# Tuning a nanobody against SixA

A tryptophan marks this site on the phosphohistidine phosphatase SixA. It sits in a helix that also carries a glutamate and an arginine, with strands and loops alongside.

Target: MKLYLVHHGEARSKEEDPDRNLTEKGLEDVRRVVAYASRHMEIRPAQIIHSGKTRAKQTADVWAENLKPSRGIIAMEYLNPMDNPAVWAERVSDAGDDLMLVGHLPHIKRMTSLLLCGNPDNAIVNFQNGGIVCLSREENGNWAVCWFILPSMVS

Starting nanobody: QVQLQESGGGLVQAGGSLRLSCAASGSISRILSTGWYRQAPGKQRELVAAIKRSGRTYYANSVKGRFTISRDNAANTVYLQMNSLKPEDTAVYYCNVFGLGGDRQSGDYWGQGTQVTVSS

Predicted structure:
């Protein structure tokens, strides 16, 4: 089972934009990562799930436009920045289909650490706005990092 | 749609026990976990315990060793046995079912909640 964890693209500050829409740079960074990853990686999530925050939805929409997941795109709870990472860590532990989650820091970083080493407070993977990290769950239930693609890595 | 009905809450002395039940009706095609959350006044809803489709269990550290989640598939019911209750266990307890269904019927389903009050 493959799990794709996506950090939303760069967003405007709340002071500039109460809805915190993606910046032009943030949207372009996401587009570049989607284009690169789609060309070089096999990415077929059955569903794309996001927090419902504007910046996460906008990021998920760019991925969904390219990937066209068979079960679509949906907002769900417990993907917000300060949410308990154990909720989604437990949900994905028995998931049969590949999934993409579009979320926020520190949540997705803490979730990644929880899956990989059992401790959400150990920093193992650093995300960038608009970046993607691929994790795999093996048959024994252990998780591993497959790859990651960050906007700083691609042209 | 999945409908969830909690029962078994109430007032209990510290050190006592309660057993919560969550009866499910309806269906969701891809149930991944069933669990219990709780929310104390002024606090965020927190995951207490979950049981996976596989039968694996999860417990929050604050309840590990005192609470036991179990499932009766024939009765379509999930239980939370709560022993050695403490005043800090006082909260509304919610049953939750989570699934990734076909035709975009994915999501969380919640019960109405049942109050648990632990007096000192």
């Amino acid at each position: 089972m493959k799990l794709y964890l996506v950090h939303h693209g760069e967003a405007r500050s709340k002071e500039e934009d109460p809805d915190r829409n993606l910046t032009e740079k943030g949207l372009e960074d996401v587009r570049r990562v989607v284009a690169y990853a789609s060309r070089h990686m096999e990415i077929r999530p059955a569903q794309i799930i996001h927090s419902g925050k504007t910046r996460a939805k906008q990021t998920a929409d760019v991925w969904a436009e390219n990937l066209k997941p068979s079960r679509g795109i949906i907002a769900m709870e417990y993907l917000n920045p300060m949410d308990n990472p154990a909720v989604w860590a437990e949900r994905v532990s028995d998931a049969g289909d590949d999934l993409m989650l579009v979320g926020h820091l520190p949540h997705i970083k803490r979730m990644t650490s929880l899956l990989l080493c059992g401790n959400p407070d150990n920093a193992i993977v650093n995300f960038q706005n608009g970046g993607i990290v691929c994790l795999s769950r093996e048959e024994n239930g252990n998780w591993a990092v497959c790859w990651f693609i960050l906007p700083s890595m691609v042209s | 749609q999945v409908q969830l009905q909690e029962s078994g809450g109430g007032l209990v002395q510290a050190g006592g026990s309660l057993r919560l039940s969550c009866a499910a009706s309806g269906s969701i095609s891809r149930i991944l976990s069933t669990g219990w959350y709780r929310q104390a006044p002024g606090k965020q809803r927190e995951l207490v315990a979950a049981i996976k489709r596989s039968g694996r269990t999860y417990y929050a550290n604050s309840v590990k060793g005192r609470f036991t989640i179990s499932r009766d598939n024939a009765a379509n019911t999930v239980y939370l046995q709560m022993n050695s209750l403490k005043p800090e266990d006082t909260a509304v307890y919610y049953c939750n079912v989570f699934g990734l269904g076909g035709d975009r019927q994915s999501g969380d389903y919640w019960g109405q909640g049942t109050q648990v009050t632990v007096s000192s």

Nothing here is measured: the structures are modelled, and the effect of each swap is inferred from how a model rates the interface. Residues are numbered sequentially along each chain, without an antibody numbering scheme. Swaps are always in the nanobody, and each mutant is compared with its parent, the best design so far.

## 1. Arg56 to Trp

Arg56, in CDR2, only grazes the target's Ser93 and Asp94. In the prediction, tryptophan seems to diminish affinity sharply. The model finds no reliable pose, though a bulky, uncharged ring may be a poor match for this acidic patch.

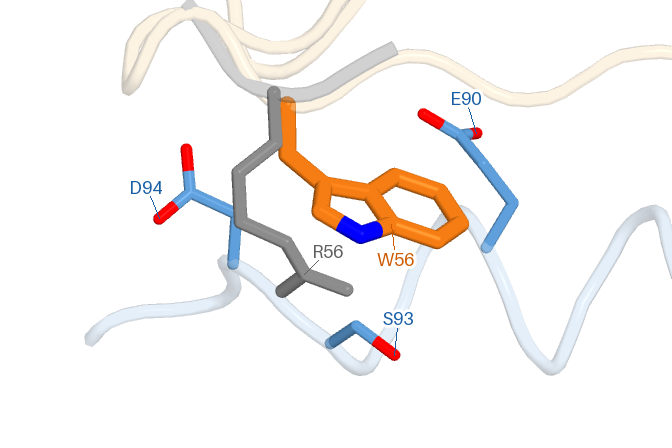
Arg56 to Trp beside the target's Glu90, Ser93 and Asp94, with the old side chain gray, the new one orange and target residues blue. Dashes in these pictures mark polar contacts in a single prediction; the text follows the consensus of the predictions, so the two can differ.

## 2. Leu32 to Ile, Asp108 to Glu

Leu32 in CDR1 rests on the target's Ala95. Asp108 in CDR3 forms a salt bridge with the target's Arg91, close to the like-charged Glu77. This mutant's predicted affinity probably sinks far below the parent's. No convincing complex emerges. Both swaps preserve chemistry, so shape or reach may matter at one or both positions.

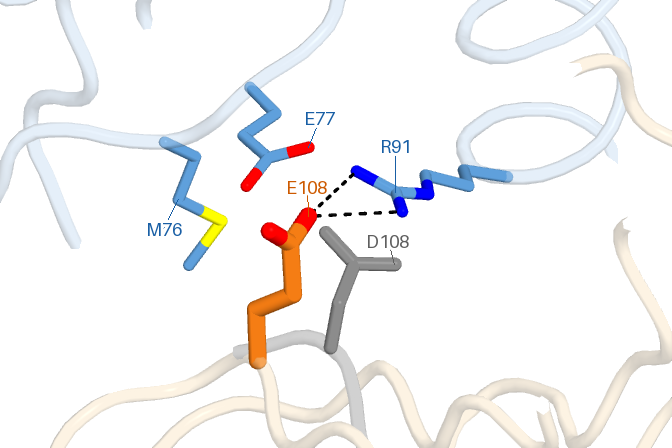
Asp108 to Glu near the target's Met76, Glu77 and Arg91.

## 3. Ser54 to Thr, Gly101 to Ile, Asp108 to Phe

Ser54 in CDR2 hydrogen-bonds to the target's Asp94 through backbone and side chain. In CDR3, Gly101 skims the target's Arg71 and Asp108 pairs with Arg91. For these swaps, the model expects binding to fall steeply. The pose is uncertain. Phenylalanine cannot form the salt bridge, but any of the three could be responsible.

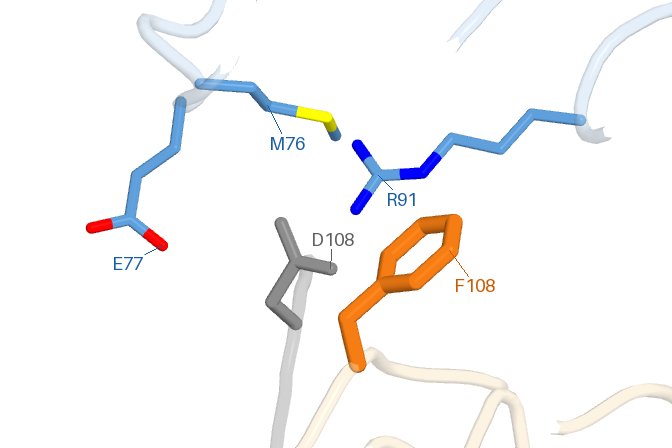
Asp108 to Phe, laid onto the parent's pose, near the target's Met76, Glu77 and Arg91.

## 4. Leu32 to Arg

This time Leu32, the contact with the target's Ala95, changes alone. The model points to severely impaired binding and cannot place the nanobody with confidence. Since the mutant containing Ile32 also fails, this spot may need leucine's particular nonpolar shape.

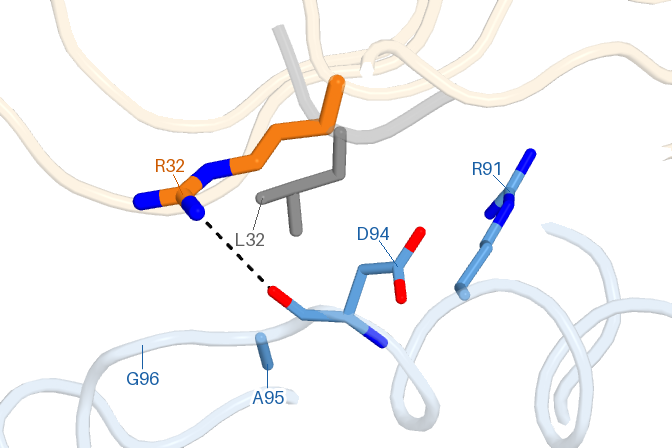
Leu32 to Arg near the target's Arg91, Asp94, Ala95 and Gly96.

## 5. Lys52 to Arg

Lys52 in CDR2 lies against the target's Glu90 and Asp94, forming a salt bridge with Glu90. Arginine seems to enhance predicted affinity.

Arg52 keeps that bridge and packs against Ser93 and Asp94, perhaps because its broad, charged tip spans more of the patch. Elsewhere, the nanobody's Leu47 picks up the target's Ala86, while its Arg30 loses a salt bridge to Asp97 and an unfavorable approach to Arg71. This mutant becomes the parent.

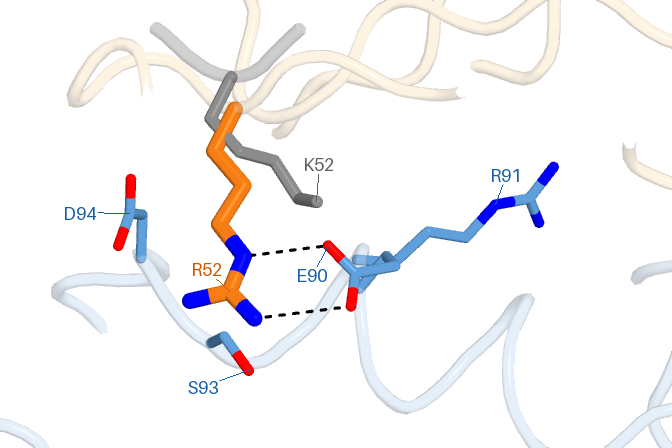
Lys52 to Arg among the target's Glu90, Arg91, Ser93 and Asp94.

## 6. Ser33 to Tyr, Ser54 to Arg, Asn96 to Gln

Ser33 in CDR1 brushes the target's Glu90 and Arg91, Ser54 bonds to Asp94, and Asn96 in CDR3 hydrogen-bonds to Arg91. The mutant's computed affinity probably drops well below the parent's.

Tyr33 packs against Glu90 and Arg91, but Arg54 keeps only the backbone bond to Asp94, and Gln96 hardly reaches Arg91. Two lost hydrogen bonds may outweigh the added packing.

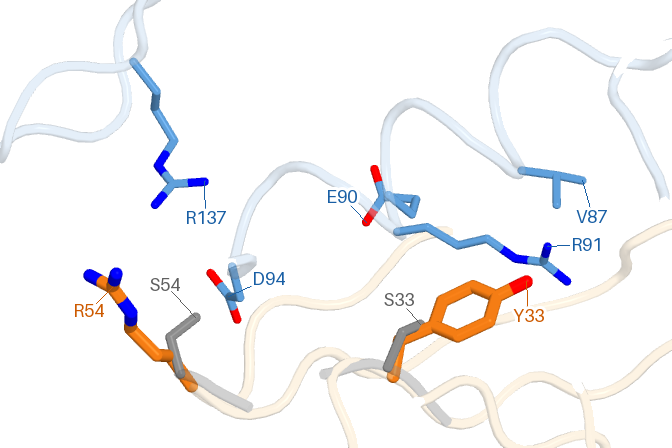
Ser33 to Tyr and Ser54 to Arg near the target's Val87, Glu90, Arg91 and Asp94.

## 7. Gln105 to Ser, Ser106 to Val

In CDR3, Gln105 has no lasting contact and Ser106 hydrogen-bonds to the target's Gln47. For this pair, the model expects binding to rise.

Val106 bonds to Gln47 through its backbone and packs on Ile49, while Ser105 lightly touches Gln47 and Arg71. The nanobody's Arg104 also gains a backbone bond to Arg71. Valine plausibly suits the nonpolar strand surface, though neither swap is tested alone. Both carry forward.

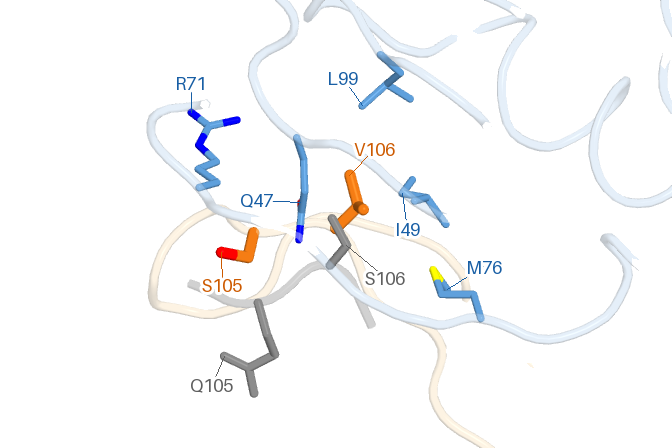
Ser106 to Val and Gln105 to Ser near the target's Gln47, Ile49, Arg71 and Met76.

## 8. Arg52 to Asn, Leu100 to Phe, Arg104 to Tyr

Arg52 bridges to the target's Glu90. In CDR3, Leu100 grazes the target's Arg71, and Arg104 makes a backbone bond to it despite their matching charges. The prediction is greatly impaired binding.

Phe100 packs on Arg71 and Tyr104 keeps the backbone bond, but Asn52 touches only Asp94. The missing salt bridge is the likeliest cost.

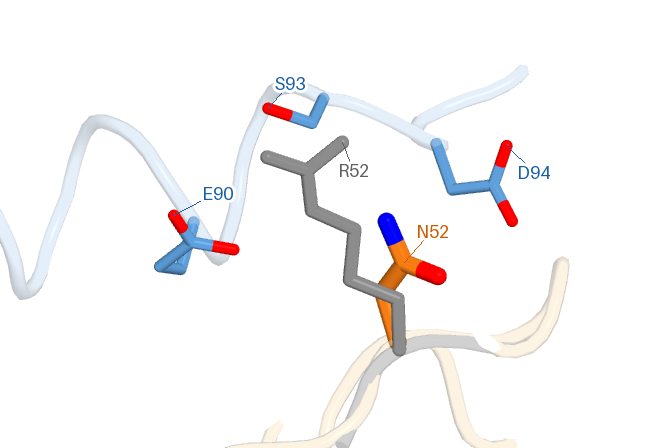
Arg52 to Asn near the target's Glu90, Ser93 and Asp94.

## 9. Ser33 to Thr, Arg52 to His

Ser33 sits at the edge of the target's Glu90 and Arg91, while Arg52 pairs with Glu90. In the model, these swaps seem to diminish affinity.

Thr33 makes equally faint contact. His52 hydrogen-bonds to Glu90, and the nanobody's Arg56 takes over the salt bridge. Shorter and mostly neutral, histidine is probably an incomplete substitute for arginine.

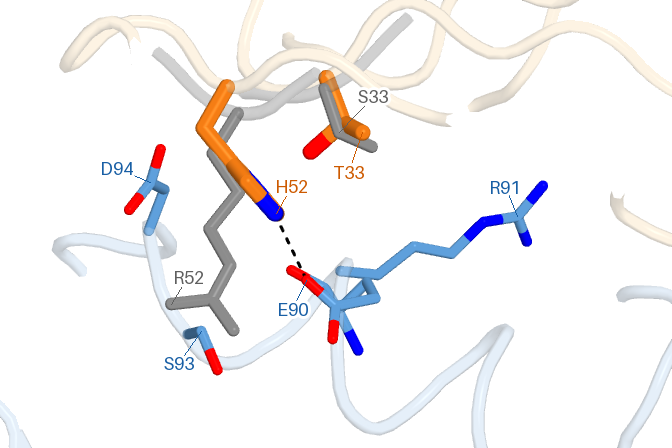
Arg52 to His and Ser33 to Thr near the target's Glu90, Arg91, Ser93 and Asp94.

## 10. Ile28 to Leu, Arg53 to Ser, Arg104 to Gly

Ile28 in CDR1 makes no persistent contact. Arg53 in CDR2 leans on the target's Asp94 and bonds to it through the backbone, as Arg104 bonds to Arg71. Predicted affinity probably stays level with the parent's.

Leu28 remains off the interface, Ser53 adds a side-chain bond to Asp94, and the nanobody's Arg30 bonds to that residue's backbone. Both original backbone bonds survive, which may explain why the arginines seem dispensable. The parent stays.

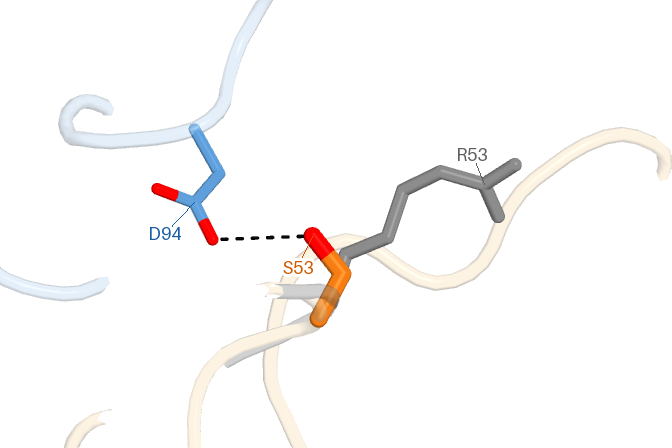
Arg53 to Ser beside the target's Asp94.

## 11. Arg52 to His

Here Arg52, the partner of the target's Glu90, changes by itself. The model expects binding to fall a long way.

His52 again hydrogen-bonds to Glu90 while Arg56 supplies the bridge. The nanobody also loses Leu32's contact with Ala95 and Arg53's backbone bond to Asp94, suggesting that Arg52 helps seat its neighbors. The milder loss in mutant 9 hints that Thr33 cushions the swap.

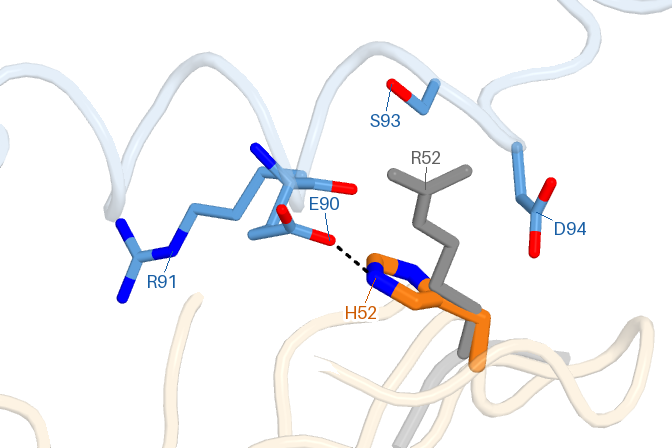
Arg52 to His near the target's Glu90, Arg91, Ser93 and Asp94.

## 12. Ser33 to Trp, Val106 to Leu

Ser33 just reaches the target's Glu90 and Arg91, and Val106 sits on Ile49. The computed result is badly impaired binding.

Trp33 packs against Glu90 and Arg91, and Leu106 trades Ile49 for Leu99. The nanobody's Leu32, Leu47 and Arg52 lose their contacts with Ala95, Ala86 and Ser93, respectively. The extra bulk may be levering the surfaces apart.

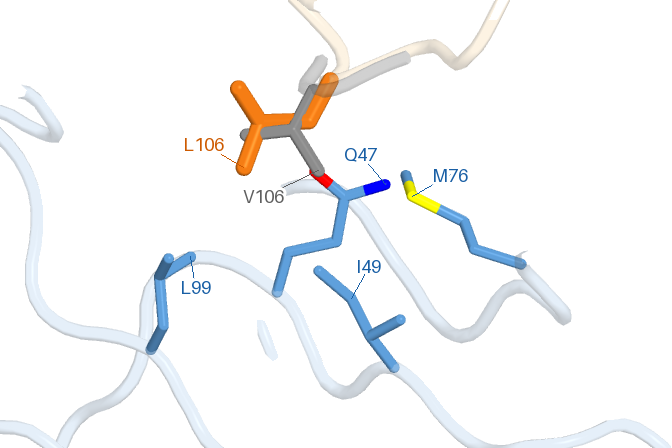
Val106 to Leu near the target's Gln47, Ile49, Met76 and Leu99.

## 13. Ser33 to Val, Arg104 to Gly

Ser33 has only a light hold on the target's Glu90 and Arg91, and Arg104 lies near the like-charged Arg71. Together, the swaps seem to enhance modelled affinity.

Val33 packs on Glu90 and Arg91, Arg52 gains packing on Glu90, and Gly104 keeps the backbone bond without the charge conflict. Valine may fill a gap too small for a ring, although the credit cannot be divided. Both swaps join the parent.

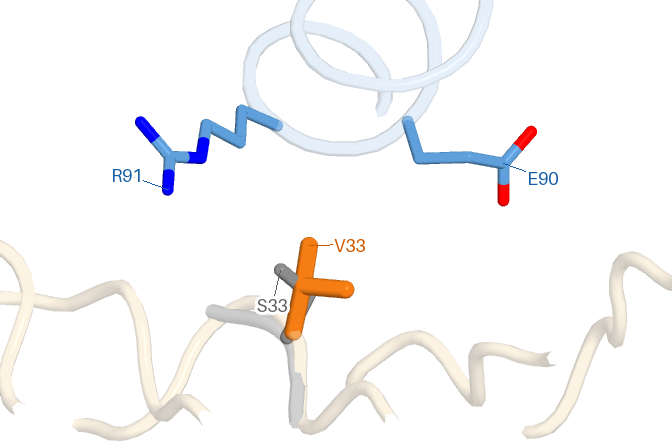
Ser33 to Val beside the target's Glu90 and Arg91.

## 14. Arg52 to Tyr, Phe98 to Tyr, Ser105 to Tyr

Arg52 covers the target's Glu90, Ser93 and Asp94. In CDR3, Phe98 nestles against Met76, Trp88 and Arg91, while Ser105 skims Gln47 and Arg71. Expected affinity probably ends up far below the parent's. No dependable pose remains. Losing the charge at 52 fits earlier results, but the other two tyrosines may contribute.

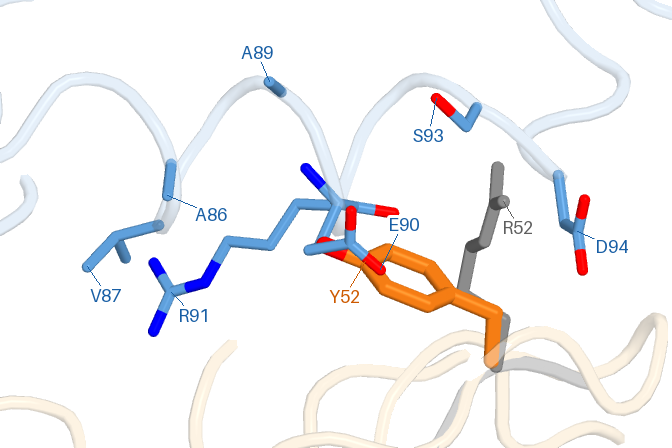
Arg52 to Tyr, laid onto the parent's pose, near the target's Glu90, Ser93 and Asp94.

## 15. Arg53 to Ser, Gly102 to Leu, Gly107 to Val

Arg53 makes a backbone bond to the target's Asp94. In CDR3, Gly102 has no regular partner and Gly107 grazes Met76. For this trio, the model expects binding to rise.

Ser53 adds a second bond to Asp94, which Leu32 now also touches, and the backbone bond to Arg71 passes from the nanobody's Gly104 to Asp103. Leu102 and Val107 add no real contact, and Ser53 also appeared in the level mutant 10, so contacts do not fully explain the gain. Replacing two glycines might stiffen the loop. All three swaps are kept.

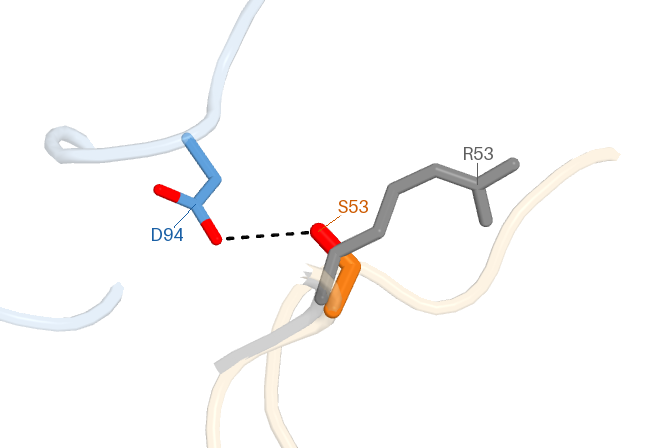
Arg53 to Ser next to the target's Asp94.

## What SixA wants from a binder

Mutant 15 is the best overall, with a confidently modelled interface and predicted binding far better than the start's. It carries Val33, Arg52, Ser53, Leu102, Gly104, Ser105, Val106 and Val107.

Final nanobody: QVQLQESGGGLVQAGGSLRLSCAASGSISRILVTGWYRQAPGKQRELVAAIRSSGRTYYANSVKGRFTISRDNAANTVYLQMNSLKPEDTAVYYCNVFGLGLDGSVVDYWGQGTQVTVSS

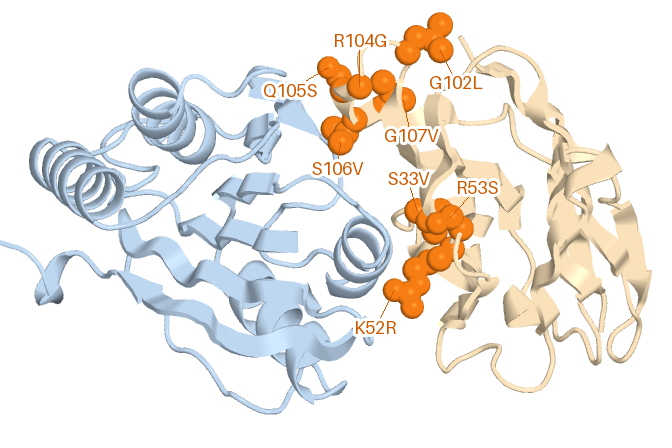
The final complex, with the target pale blue, the nanobody pale orange and side chains that differ from the start as orange spheres.

The predictions favor a long, positive side chain at nanobody position 52, where arginine finally bridges to both Glu90 and Asp94 of the target. Small hydroxyl side chains at 53 and 54 add hydrogen bonds to Asp94. The target's Arg91 is met by Asn96's hydrogen bond and Asp108's salt bridge.

Around these polar contacts, the favored designs use well-fitted nonpolar groups: the nanobody's Leu32 on Ala95, Val33 on Arg91, Val106 on Ile49 and Met76, and Phe98 against Met76, Trp88 and Arg91. Its framework residues Tyr37, Leu47 and Trp110, never varied, cover the target's Tyr78, Ala86 and Val87.

The predictions argue most directly against histidine at 52, arginine at 32 and tryptophan at 56. On evidence from combined swaps only, they also discourage other neutral residues at 52, large rings at 33 and replacing Asp108.